Interviewer: A lone tyrosine ends a stretch of strand at this site, following two phenylalanines. What protein is it in?

Designer: A DUF6898 domain-containing protein from Rhodospirillaceae, possibly just one domain of it. The binder is a nanobody. All structures and binding effects here are computed, not measured in a laboratory.

Interviewer: Both chains are numbered sequentially, without an antibody scheme.

Target: MARHQDPQPDTVLFEFVYQGAFVRVSAIDPQTNTEVRMVGDPNLSRESLKAAALRKLIWVMRRDGKLR

Starting nanobody: QVQLVESGGGLVQAGGSLRLSCAASGRTSRLLQSGWFRQAPGKEREFVAAITRIGGRTYYADSVKGRFTISRDNAKNTVYLQMNSLKPEDTAVYYCAASREADSLYYKPSRYKYWGQGTQVTVSS

The predicted pose of the binder on its target:
Amino acid sequence: MARHQDPQPDTVLFEFVYQGAFVRVSAIDPQTNTEVRMVGDPNLSRESLKAAALRKLIWVMRRDGKLR
Amino acid sequence: QVQLVESGGGLVQAGGSLRLSCAASGRTSRLLQSGWFRQAPGKEREFVAAITRIGGRTYYADSVKGRFTISRDNAKNTVYLQMNSLKPEDTAVYYCAASREADSLYYKPSRYKYWGQGTQVTVSS
């Protein structure tokens, strides 16, 4: 199984779906097709939401043995 | 960095057609959402159309549905707005916009990081 470096913010694909009281944030690593989703506070900055989603993505990728 | 350059604007009679182009250059590989906005003198910039890379979904303002079509040529890094059945109220400066992120609030200008300089469209009666 190939192992990769930690995904960088500028290589991760993000999607934001605003649903009133919350925002669903998706982060996708295009190299491994790993996708995570989280619920965030729609009043937080875009950068804060991306940072939280990226941390979850890294956690999942490490759990799944995809990172060095 | 990403640069966007609009072209294709001009003067056209009501009922006519124009096709706007938005050529993207620079680091374009992660542009996930593109849009067209327009601004008439004395008015706020308003949403016209958007297209997403994921799913190729298209969205239109109610005032242009059925008359305008947004499309994308990935090989040329160019987004198009085909404008048919033009009306005097379509007169505005048209701006191309792009984002590295997909956003369900595609109609808000604040959700786009990159902007072109604008191209004038004038529709005479």

What does the first mutation, A102R in CDR3, do?

Designer: It is predicted to be harmless, but no help. Neither version settles into a reliable pose, so there are no contacts to compare. The starting design remains the incumbent, our best so far.

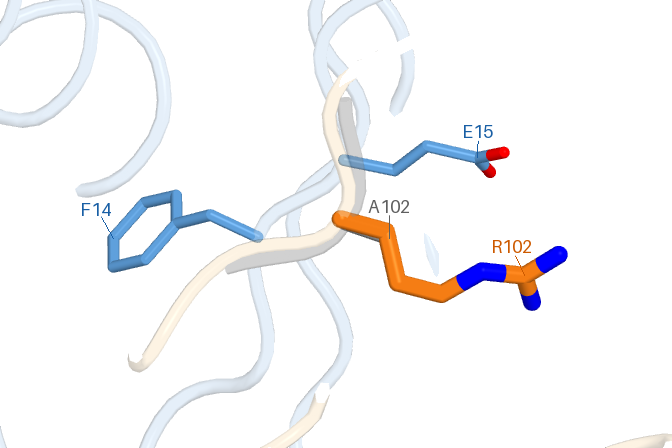
A102R near target F14 and E15, with the old side chain gray, the new one orange and target residues blue. Here and below, any dashes link polar atoms that lie close in one sampled model; the text counts only contacts that most of the models share.

Interviewer: And G56E, in CDR2?

Designer: No real change is predicted. The placement stays uncertain with the added acid, and glycine is retained.

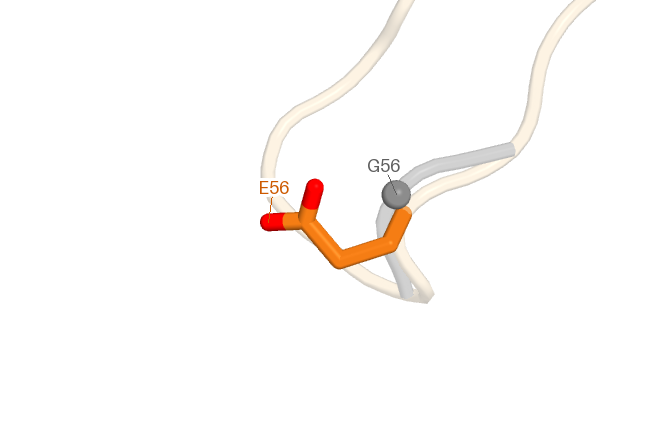
G56E, with the old binder laid onto the new pose and no target residue close enough to draw.

Interviewer: What about S104Q+R111T, in CDR3?

Designer: That is a predicted loss, and we drop it. With no dependable pose before or after, contacts cannot explain it, and neither mutation can be singled out.

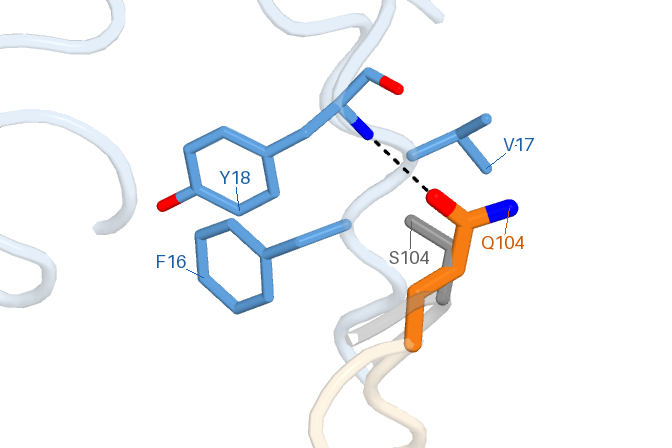
S104Q near target F16, V17 and Y18.

Interviewer: How does R30Y in CDR1 fare?

Designer: It is computed to be neutral. An aromatic ring leaves the pose as unresolved as arginine does, so the incumbent stands.

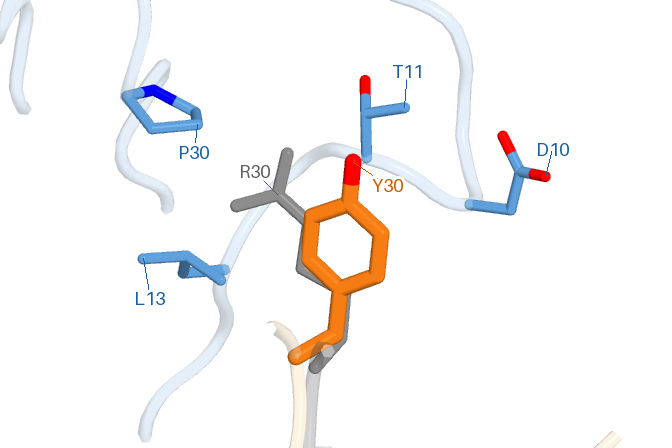
R30Y near target D10, T11, L13 and P30.

Interviewer: And R30P?

Designer: It is predicted to be helpful, and gives a new incumbent. A defined pose emerges, with the proline resting against target L13. Since tyrosine does nothing here, losing arginine seems insufficient; proline may also stiffen the loop into a suitable shape.

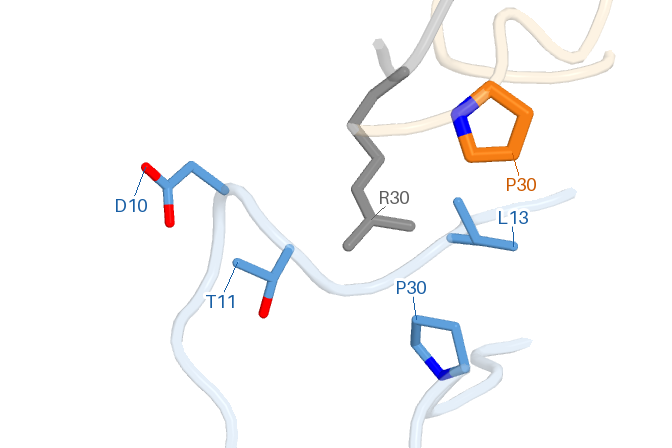
R30P near target D10, T11, L13 and P30.

Interviewer: What happens with R100S, in CDR3?

Designer: It is computed to be unfavorable, so arginine stays. Binder R100 hydrogen-bonds to the backbone of target D10, and with serine the pose becomes uncertain. The shorter side chain probably cannot reach that far.

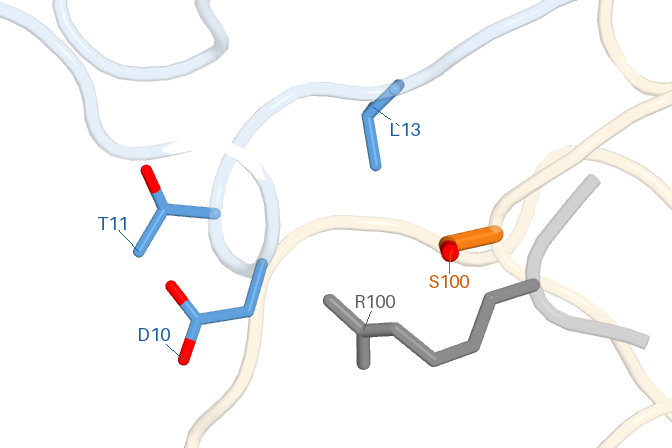
R100S near target D10, T11 and L13.

Interviewer: Next is S104L+L105R.

Designer: That brings a large predicted loss and is discarded. Binder S104 pairs backbone to backbone with target F16, lies against V17 and hydrogen-bonds to the backbone of Y18, while binder L105 leans on Y18. The variant has no reliable pose. Either losing the hydroxyl or charging a greasy contact could be responsible.

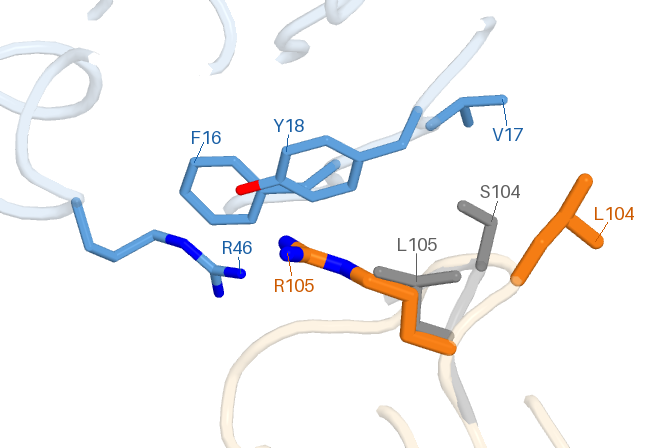
S104L+L105R laid onto the earlier design's pose, near target F16, V17, Y18 and R46.

Interviewer: And Q33M+K113D, spanning CDR1 and CDR3?

Designer: The predicted gain is large, and both mutations carry forward. Binder position 33 has no lasting target contact either way. K113 has none either, but D113 forms a salt bridge with target R46. Binder E101 also meets target F14, and binder R111 gains hydrogen bonds to target Y18 and, through backbone, R46. The charge reversal is a plausible cause, though this step cannot separate the two mutations.

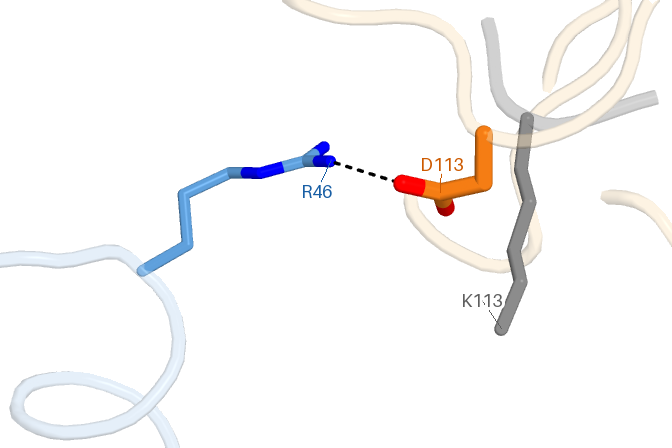
K113D near target R46.

Interviewer: What does A102I do?

Designer: It is computed to be favorable and joins the incumbent. Like alanine, isoleucine touches target E15 and makes backbone hydrogen bonds with F14 and F16. The new contacts lie elsewhere: binder R57 forms a salt bridge with target E15, and binder D103 meets target Y18. Branched side chains like isoleucine favor strand geometry, which may steady the pairing.

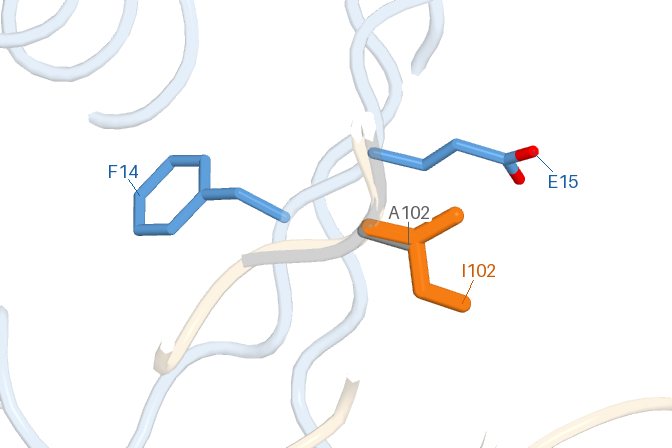
A102I near target F14 and E15.

Interviewer: How about R111K?

Designer: It is predicted to be harmful, so arginine remains. Binder R111 lies against target Y18 and hydrogen-bonds to it, with a backbone bond to R46 too. Lysine only grazes them. Positive charge alone seems inadequate without arginine's flat, hydrogen-bonding tip.

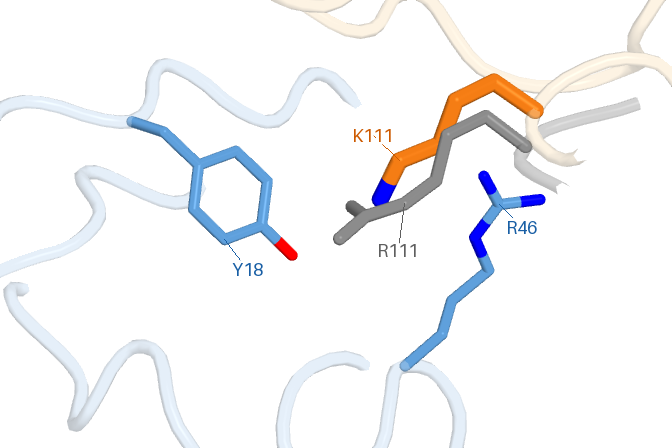
R111K near target Y18 and R46.

Interviewer: And S104M?

Designer: It is computed to be strongly unfavorable, and serine stays. The pose loses definition, along with serine's contacts from target F16 to Y18. This mutation comes alone, so it implicates position 104 directly. Methionine lacks the hydroxyl and probably crowds the strand.

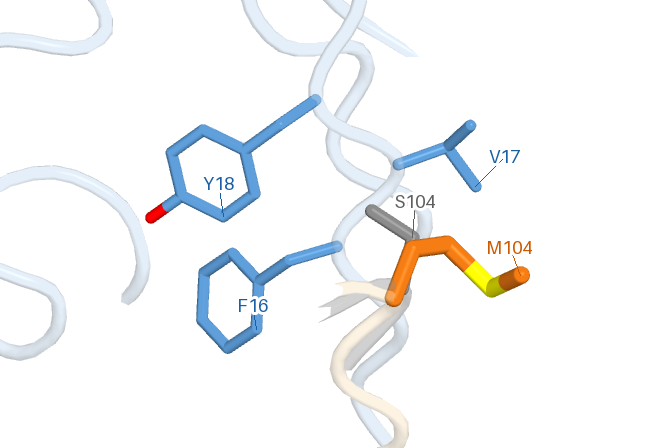
S104M laid onto the earlier design's pose, near target F16, V17 and Y18.

Interviewer: What comes of D113W?

Designer: A large predicted loss, so we keep aspartate. Tryptophan gives up the salt bridge to target R46 and finds no stable partner. Binder E101's contact with target F14 and binder R111's hydrogen bond to Y18 also go. A like-charge approach between binder R100 and target K50 disappears, but that does not compensate. The acid appears to anchor the surrounding loop.

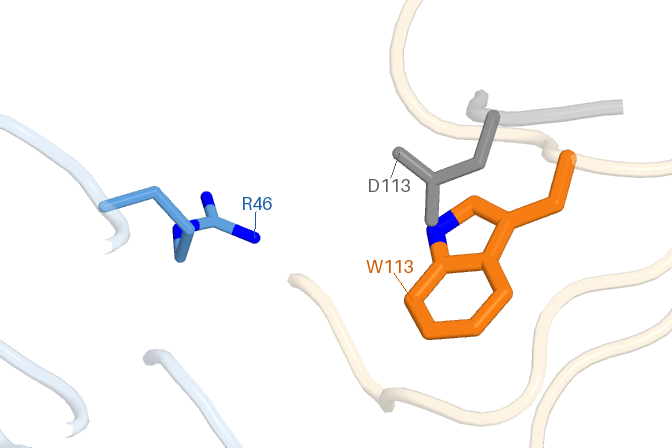
D113W near target R46.

Interviewer: Then L32M+S104K?

Designer: The pair is predicted to be very harmful and is set aside. Binder L32 in CDR1 normally touches target L13, and S104 holds the strand, but the variant cannot be placed reliably. Lysine is the likelier culprit, given S104M, although L32M may contribute.

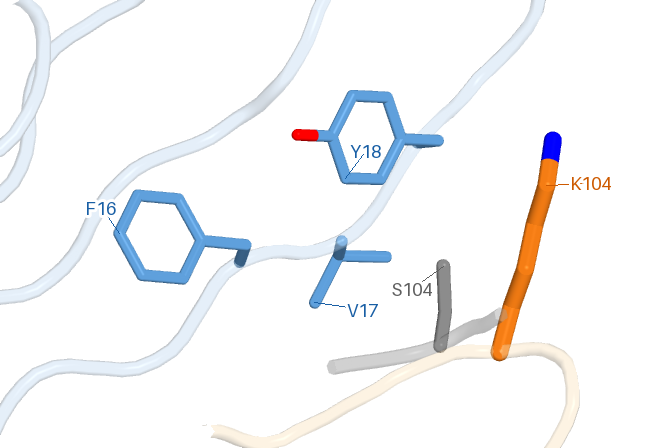
S104K near target F16, V17 and Y18.

Interviewer: What does L32Y do?

Designer: It yields a predicted gain and becomes part of the incumbent. Tyrosine keeps the contact with target L13, and binder I102 now reaches L13 too. The broader ring may help close a hydrophobic cluster around that leucine.

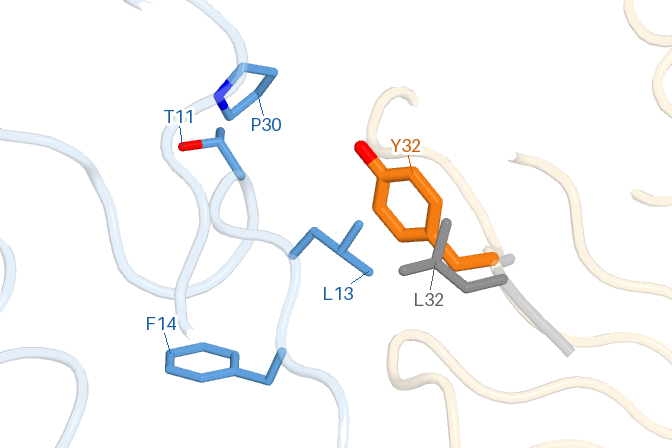
L32Y near target T11, L13, F14 and P30.

Interviewer: And R111L?

Designer: That is computed to be highly unfavorable, and is not kept. Arginine nestles against target Y18 and R46 with hydrogen bonds to both, despite sharing R46's charge. Leucine loses Y18 and merely brushes R46. Those contacts seem to matter more than relieving the repulsion.

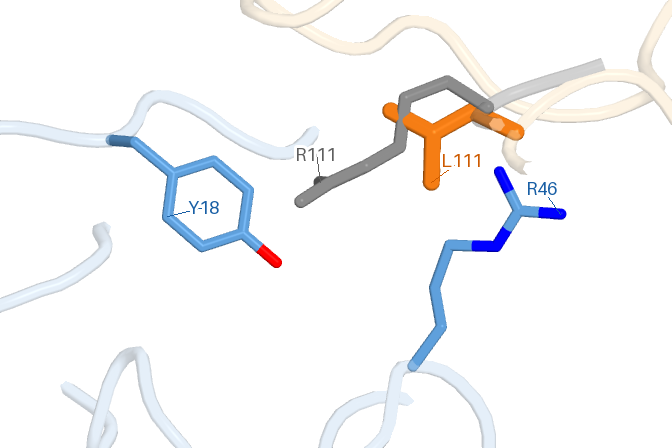
R111L near target Y18 and R46.

Interviewer: What about I102S?

Designer: It is a predicted loss, so isoleucine stays. Serine preserves the backbone bonds to target F14 and F16 and even adds a hydrogen bond to E15, but it no longer touches L13. As alanine also trails isoleucine, branched hydrophobic bulk appears more valuable here than an extra polar bond.

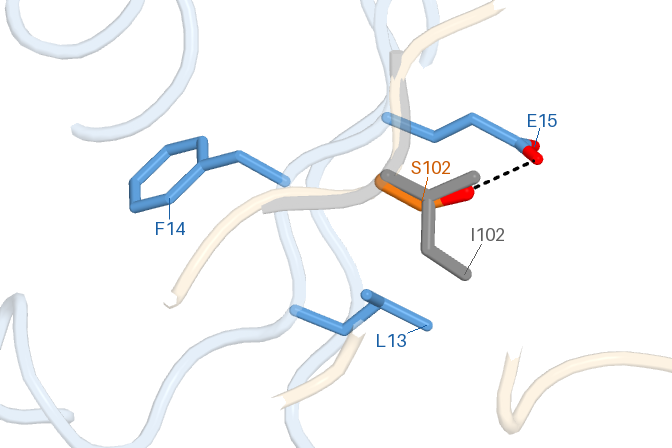
I102S near target L13, F14 and E15.

Interviewer: Which design is best overall?

Designer: The one carrying R30P+L32Y+Q33M+A102I+K113D. It shows a large predicted gain over the start, and its interface is modelled with confidence.

Final nanobody: QVQLVESGGGLVQAGGSLRLSCAASGRTSPLYMSGWFRQAPGKEREFVAAITRIGGRTYYADSVKGRFTISRDNAKNTVYLQMNSLKPEDTAVYYCAASREIDSLYYKPSRYDYWGQGTQVTVSS

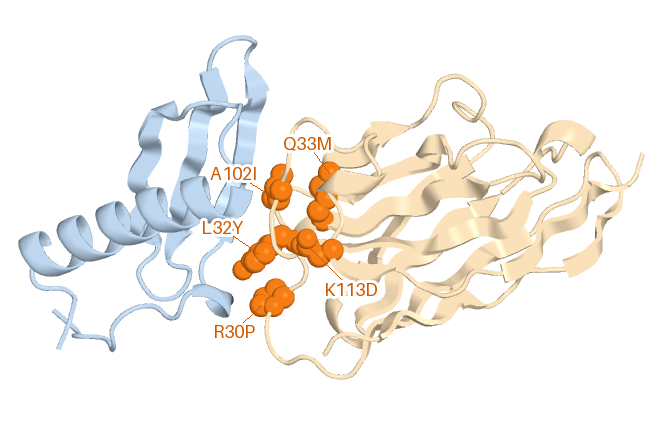
The whole final complex, with the target pale blue, the binder pale orange and side chains that differ from the start as orange spheres.

Interviewer: So what does this target want from a binder?

Designer: The predictions favor a CDR3 that pairs with the target strand at F14 and F16, using a branched hydrophobic residue at binder position 102 and a small serine at 104. Binder Y32 and I102 cover target L13, while L105 and R111 engage target Y18. Proline at binder position 30 and arginine at 100 are favored too, though neither holds a steady contact in the final model.

The target's basic helix suits acids. Binder D113, D103 and E101 form salt bridges with R46, and E101 also pairs with K50, despite lying near the acidic E47. Binder R57 answers target E15, and binder S29 hydrogen-bonds to the backbone of target D10. Of these polar positions, only 113 is probed by mutation.

On the binder, the predictions argue against larger side chains at 104, a small one at 102, lysine or leucine in place of R111, and giving up the acid at 113.